# Side-chain swaps in a minibinder for an ABM domain-containing protein

The target is an ABM domain-containing protein: MSVMVIACYRPKPGKDAELLALMKTHLPTLRAEGLVGEGPALCGRAGDGTFVEVFAWKSQEAIDAAHENPAVQEMWGAYAEVCDYVTIGDLAEAKQMFSPFTPVDLS

The starting binder, and first parent sequence: SPIQIQIVRTKIRQTKTKIRGQKARIRVLKRFLRAARRRAREEKRKGKDPEQTEIEIARLEKYLRRRQRQLRQTQARLRRLKAELARLLAQ

Modelled complex:
């Protein structure tokens, strides 16, 4: 069963451009490893600068496999050097009736 | 040979970069694991069912153990590469 997730990446000071470059490769890498379907990610930016990425994994098994996958783990290691992982609940927008984010083009 | 030294130095640099990413990823997993454990305790204290949070904890523990094993393997590779470099430089 498909699993939709909301991933939130707060760039470290001065790392916005590096993080954005990494984010452009995220879904392509996961797709090449057979972990996600053909659908695009939606990406937005919160008022505090956090990037918000919404996408669907093929299954929970695909998520577990990503945590074992060398290419994916190397990619996420690079993320961890340039951002802090936060949750959707840490964002002020999550308390509004509609959680508004400024669209970000990852193409 | 100069070529062999250059190859080993490149492998050392690449391995060090991998270790930094692995350590950074482990720190993220540890932080989320601690947060999930706190949430499960609070849910139990409030009389709520912690089942979903306990599933999350089990997944994070599994991911962390695997990453820690891979880090140890990469650190061992780095030690072997450094020993090889020392041998090449002593020639």
């Amino acid at each position: 069963m498909s699993v939709m997730v909301i991933a939130c990446y707060r760039p470290k000071p001065g790392k916005d451009a590096e993080l954005l470059a990494l984010m452009k490769t995220h879904l392509p890498t996961l797709r090449a490893e057979g972990l996600v379907g053909e659908g695009p990610a939606l990406c937005g930016r919160a008022g505090d600068g956090t990037f918000v990425e919404v996408f669907a994994w093929k299954s929970q098994e695909a998520i577990d496999a990503a945590h074992e996958n060398p290419a994916v783990q190397e990619m996420w290691g690079a993320y961890a050097e340039v951002c802090d992982y936060v949750t959707i609940g840490d964002l002020a927008e999550a308390k509004q009736m509609f959680s508004p984010f400024t669209p970000v083009d990852l193409s | 040979s100069p070529i062999q030294i250059q190859i080993v130095r490149t492998k050392i640099r690449q391995t060090k970069t991998k270790i930094r990413g692995q350590k950074a990823r482990i720190r993220v997993l540890k932080r989320f694991l601690r947060a999930a454990r706190r949430r499960a305790r609070e849910e139990k204290r409030k009389g709520k069912d912690p089942e979903q949070t306990e599933i999350e904890i089990a997944r994070l523990e599994k991911y962390l153990r695997r990453r820690q094993r891979q880090l140890r393997q990469t650190q061992a590779r780095l030690r072997r590469l450094k020993a090889e470099l020392a041998r090449l430089l002593a020639q």

All structures and outcomes here are computed predictions, not measurements.

## Variant 1

Binder Q70, on helix 2, only grazes target E68. Does Q70→Y improve or worsen predicted binding?

Result: Neither; it looks neutral, and the parent sequence stays. The tyrosine rests against target Q73, a contact that apparently adds little here.

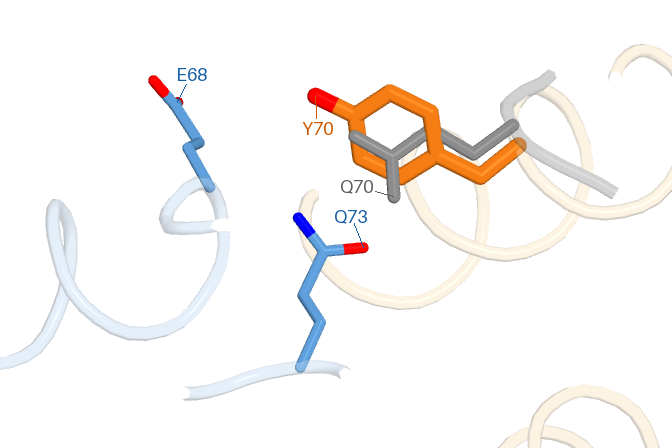
Q70→Y near target E68 and Q73, with the old side chain gray, the new one orange and target residues blue. Only one of the repeated predictions is pictured each time, with dashes for its possible hydrogen bonds; a bond that most other predictions lack is treated as absent in the text.

## Variant 2

Binder Y63, on helix 2, hydrogen-bonds to target D64 and lies against D64 and H67. With Y63→S, is the binder expected to hold on more firmly?

Result: No, less firmly, and the swap is dropped. No reliable bound arrangement emerges. Serine keeps a hydroxyl but probably lacks the reach and surface of the ring.

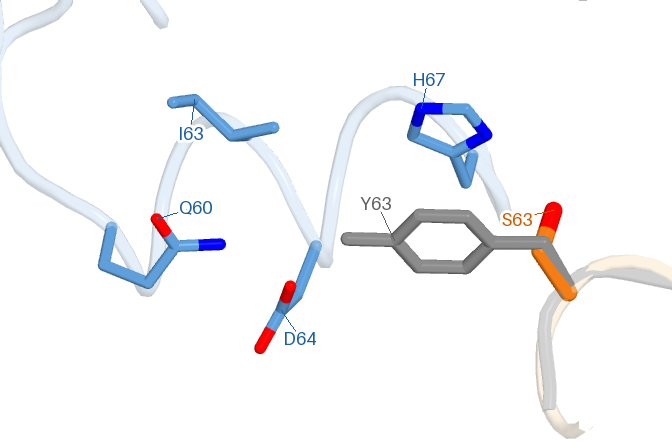
Y63→S, overlaid on the parent's pose, with target Q60, I63, D64 and H67.

## Variant 3

Y63→Q replaces the same binder ring beside target D64 and H67. Does it help, hurt or make no difference to modelled binding?

Result: It hurts, so Y63 stays. The binder's placement is again uncertain. Glutamine is longer than serine and can also hydrogen-bond, which suggests that the aromatic ring itself matters.

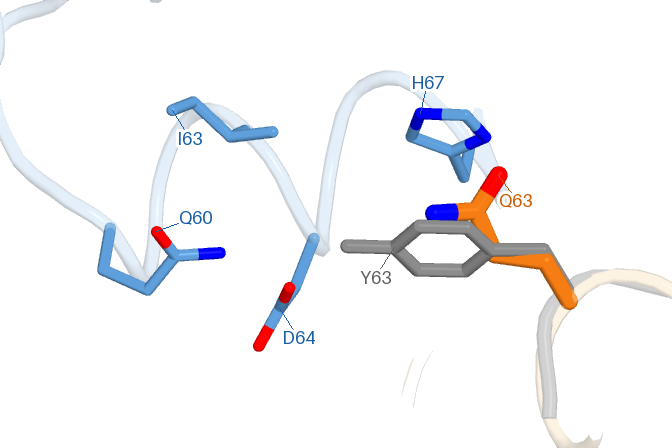
Y63→Q, overlaid on the parent's pose, with target Q60, I63, D64 and H67.

## Variant 4

Binder F32, on helix 1, sits against target Y85 and T87. Does F32→I improve or worsen predicted binding?

Result: It worsens it, and F32 remains. The complex cannot be modelled with confidence. Isoleucine is hydrophobic too, but its shorter, branched shape may not span this patch.

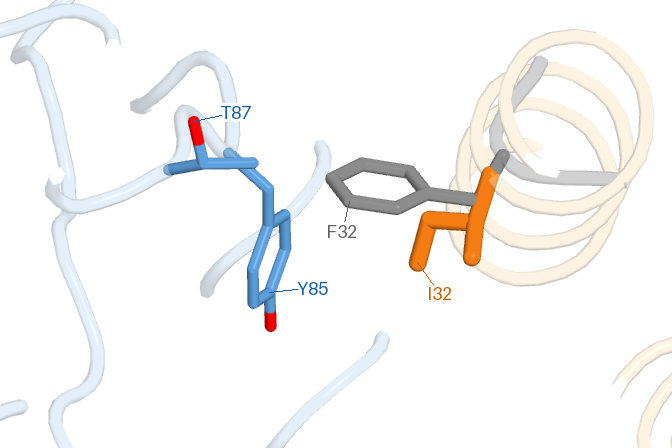
F32→I, overlaid on the parent's pose, with target Y85 and T87.

## Variant 5

Binder R66, on helix 2, leans on target E68 and forms a salt bridge with it. Would R66→K give a firmer predicted hold?

Result: No, about as firm as before, so R66 stays. Lysine preserves both contacts, suggesting that either positive side chain can serve.

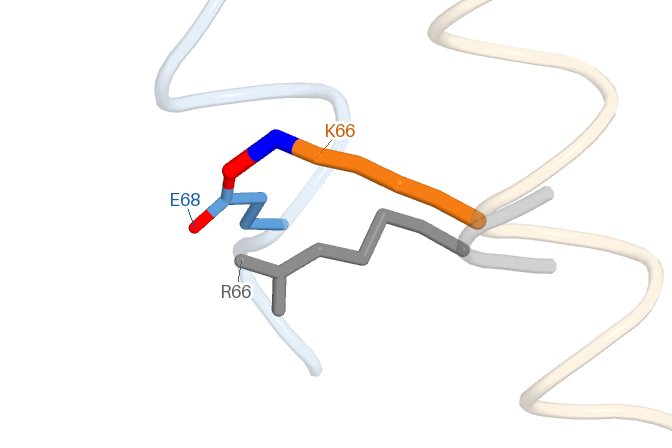
R66→K beside target E68.

## Variant 6

Binder R67, on helix 2, hydrogen-bonds to the backbone of target H67 and touches target Q73. Rate R67→H: helpful, harmful or neutral?

Result: It helps predicted binding greatly and enters the parent sequence. Binder H67 hydrogen-bonds to target H67. Binder Q70 gains a hydrogen bond to target Q73, while binder A24 loses its packing against target A80. The compact ring may present a bonding group more precisely than flexible arginine.

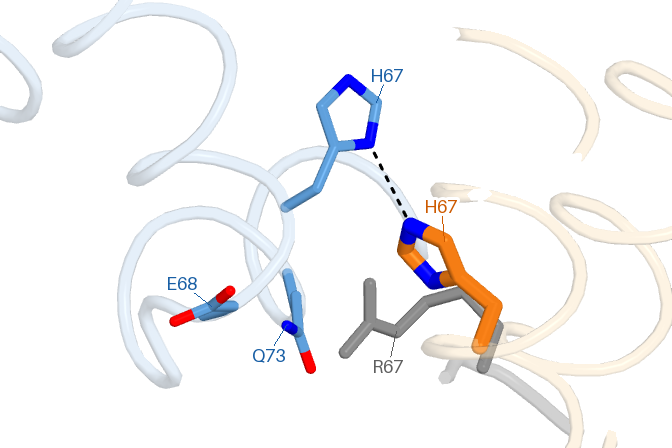
R67→H with target H67, E68 and Q73.

## Variant 7

On helix 1, binder R25 rests against target W76, and binder F32 against target Y85 and T87. Do R25→L and F32→M together improve or worsen predicted binding?

Result: Neither, and the pair is not kept. L25 still meets target W76, M32 retains only target Y85, and binder A24 returns to target A80. Position 25 seems not to need a charge, though the swaps could offset each other.

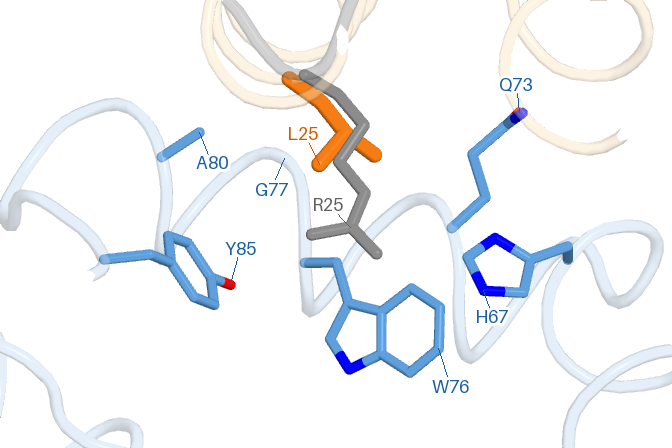
R25→L with target H67, Q73, W76, G77, A80 and Y85.

## Variant 8

Binder R25 touches target W76, and binder V28, a turn along helix 1, touches target Y85. With R25→A and V28→L, is a firmer hold expected?

Result: No, a far weaker one, and both are discarded. No dependable placement is found. Alanine may leave a gap, or leucine may crowd target Y85; the effects cannot be separated.

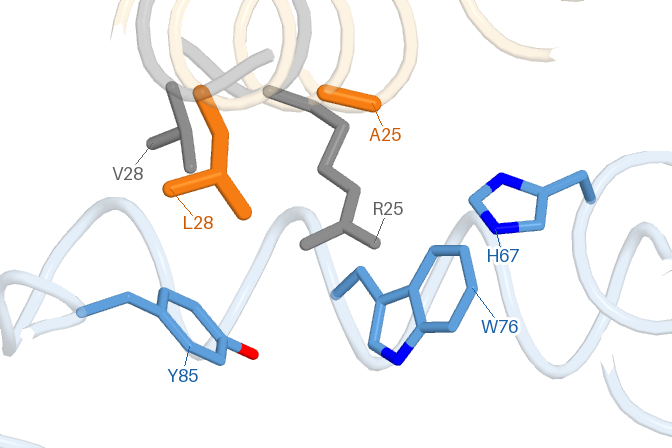
R25→A and V28→L with target H67, W76 and Y85.

## Variant 9

Binder A24, on helix 1, just brushes target A80, while binder F32 covers target Y85 and T87. Rate A24→Y with F32→M: helpful, harmful or neutral?

Result: The pair hurts predicted binding badly and is dropped. The binder has no trustworthy docked position. Since M32 is tolerated in variant 7, crowding by tyrosine is the likelier cause, though it is not tested alone.

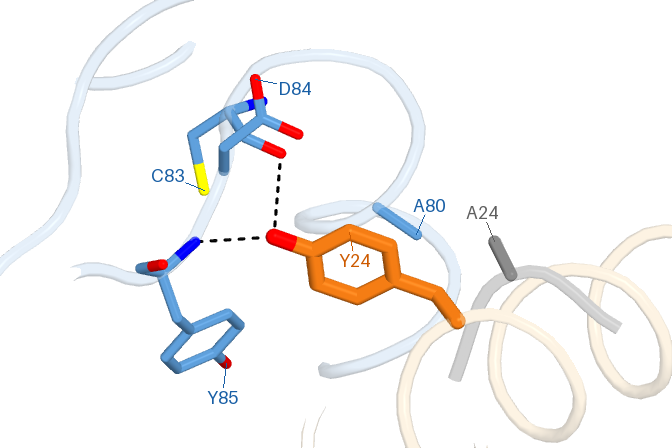
A24→Y with target A80, C83, D84 and Y85.

## Variant 10

R25→M and F32→M replace the binder's contacts with target W76 and with target Y85 and T87, respectively. Does predicted binding improve or worsen?

Result: Neither; the parent sequence stands. M25 reaches target W76 and A80, and M32 touches only Y85. Binder A24 regains target A80, but binder R31 loses its hydrogen bond to the target's Y85 backbone. Gains and losses may cancel.

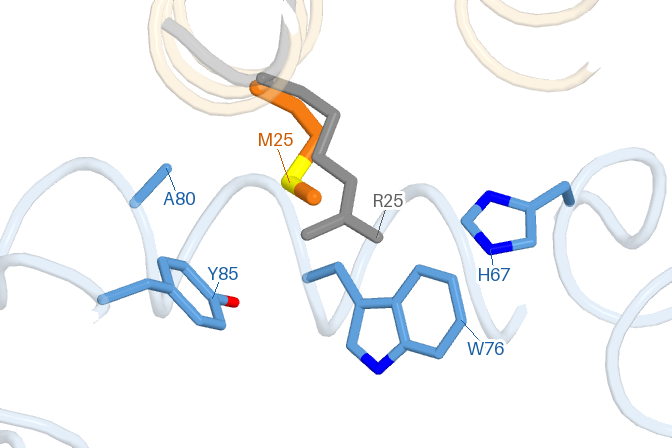
R25→M with target H67, W76, A80 and Y85.

## Variant 11

Binder R25 lies against target W76. Would R25→F alone make the modelled binder hold more firmly?

Result: Yes, far more firmly, and F25 joins the parent sequence. Its ring contacts target H67, W76, A80 and Y85, probably filling a largely aromatic hollow better than arginine, leucine or methionine. Binder A24, F32 and R66 gain contacts with target A80, V86 and H67, respectively, while binder Q70 loses its hydrogen bond to target Q73.

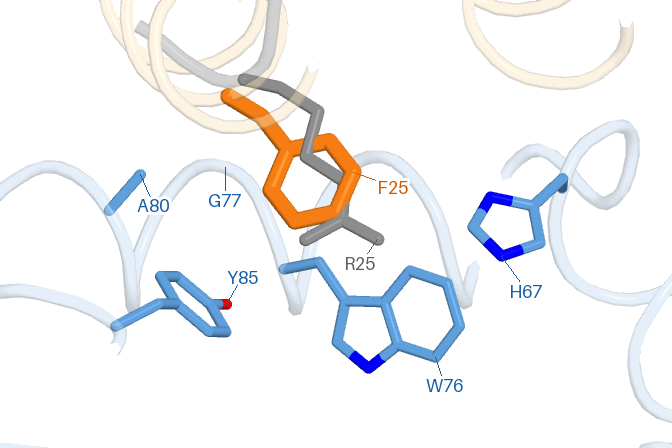
R25→F with target H67, W76, G77, A80 and Y85.

## Variant 12

Binder A24 touches target A80. Binder H67 hydrogen-bonds to target H67 and nestles against it and Q73. Rate A24→V with H67→N: helpful, harmful or neutral?

Result: Very harmful to predicted binding, so neither is kept. V24 still meets target A80, and N67 hydrogen-bonds to target Q73 and the target's H67 backbone. Binder R59 gains a hydrogen bond to target Q60, while binder R20 stops packing against target E81. Valine's bulk or the missing ring may outweigh the new bonds.

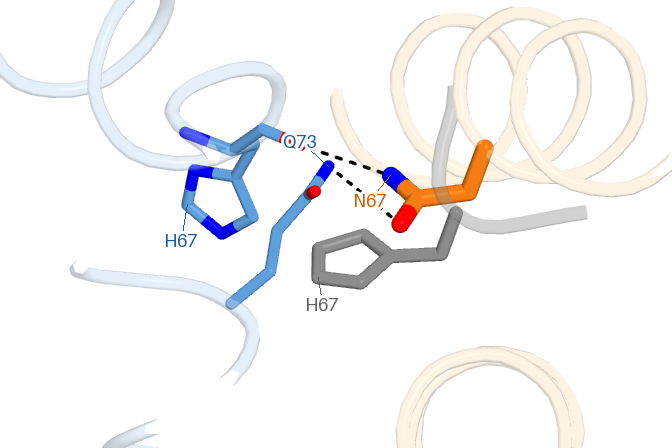
Binder H67→N with target H67 and Q73.

## Variant 13

Binder K18, on helix 1, scarcely reaches target E74. Does K18→R improve or worsen predicted binding?

Result: Neither, so K18 stays. Arginine forms a salt bridge with target E74, but competition from water may leave that pairing worth little.

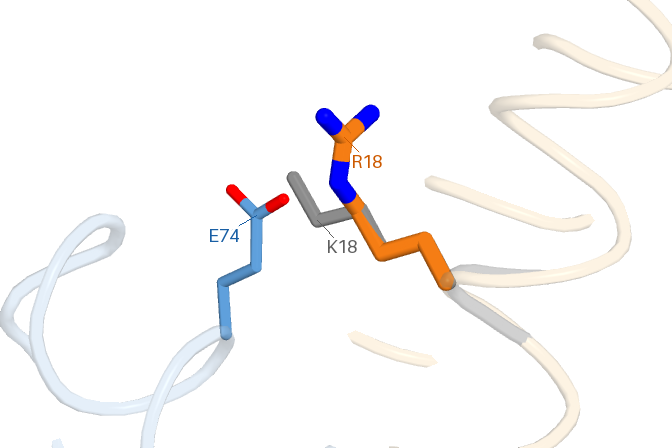
K18→R beside target E74.

## Variant 14

Binder F32 now spans target Y85, V86 and T87. With F32→V, is the binder predicted to hold more firmly?

Result: No, less firmly, and F32 is retained. Valine makes no consistent contact with the target. Like isoleucine, it is probably too short.

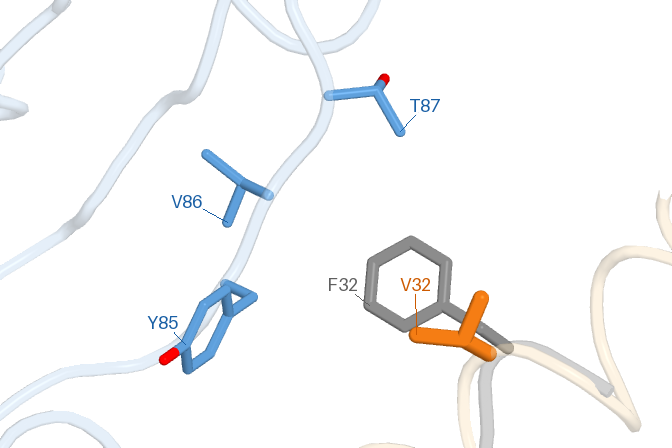
F32→V with target Y85, V86 and T87.

## Variant 15

Binder H67 touches target H67 and Q73, hydrogen-bonding to the former. Rate the binder swap H67→L: helpful, harmful or neutral?

Result: It hurts computed binding and is dropped. Leucine only skims target Q73. Binder F25 loses target H67 and A80, and binder R66 loses target H67, although binder Q70 regains its hydrogen bond to target Q73. The polar ring may therefore steady neighbouring contacts as well as make its own.

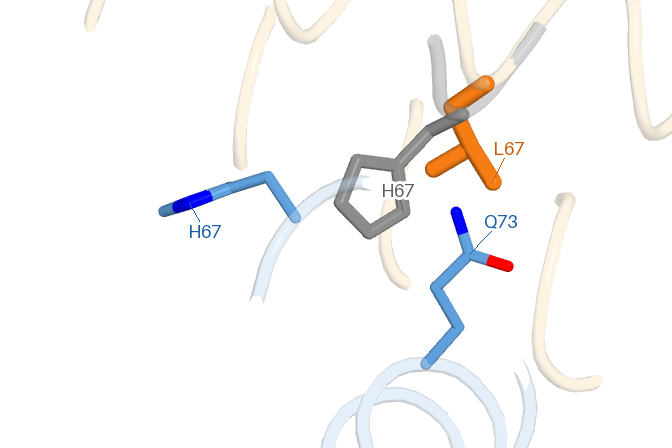
Binder H67→L with target H67 and Q73.

## Variant 16

Binder Q22, on helix 1, has no lasting target contact, and binder Q70 rests on target Q73. Do Q22→A and Q70→Y together improve or worsen predicted binding?

Result: They improve it greatly, and both are kept. A22 grazes target G77, and Y70 lies against target P70 and Q73. Binder K18 now packs against target E74, and binder R66 gains a backbone hydrogen bond to target Q73. Alanine may stabilize the helix while tyrosine widens the contact. Neither earns sole credit: Q70→Y alone is neutral in an earlier parent sequence, and Q22→A is never tried alone.

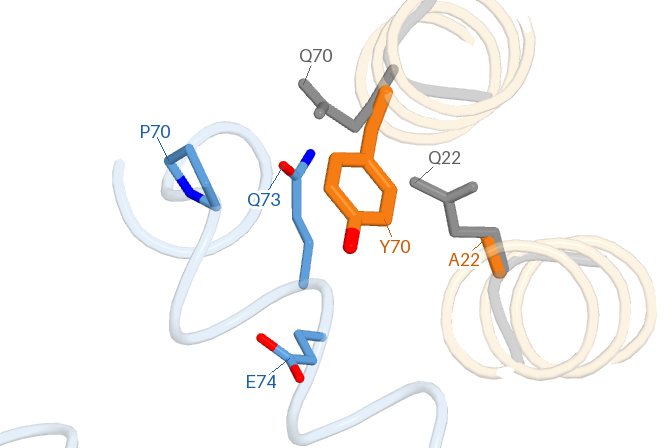
Q70→Y and Q22→A with target P70, Q73 and E74.

## The best design and what the target favors

Variant 16 ranks highest, far above the start in predicted binding. It carries Q22→A, R25→F, R67→H and Q70→Y, and its interface is modelled with confidence.

Its sequence: SPIQIQIVRTKIRQTKTKIRGAKAFIRVLKRFLRAARRRAREEKRKGKDPEQTEIEIARLEKYLRRHQRYLRQTQARLRRLKAELARLLAQ

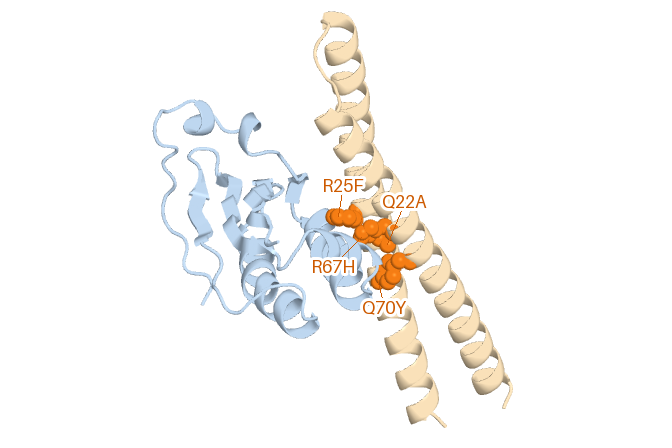
The final complex, with the target pale blue, the binder pale orange and side chains that differ from the start as orange spheres.

On binder helix 1, the predictions favor phenylalanine at 25, among target H67, W76, A80 and Y85, and at 32, over target Y85 and T87. Small A24 and V28 sit between and beside these rings, while binder R20 pairs with target E81 and binder R31 bonds to the target's Y85 backbone.

On helix 2, they favor rings that also hydrogen-bond: tyrosine at 63 against target D64, and histidine at 67 against target H67. A positive side chain at 66 suits target E68, and tyrosine at 70 is favored in company with alanine at 22.

The predictions argue against serine or glutamine at binder position 63, short branched residues at 32, and leucine at 67. Enlarging 24 or 28, shrinking 25 to alanine and placing asparagine at 67 also look risky, although that evidence comes only from paired swaps.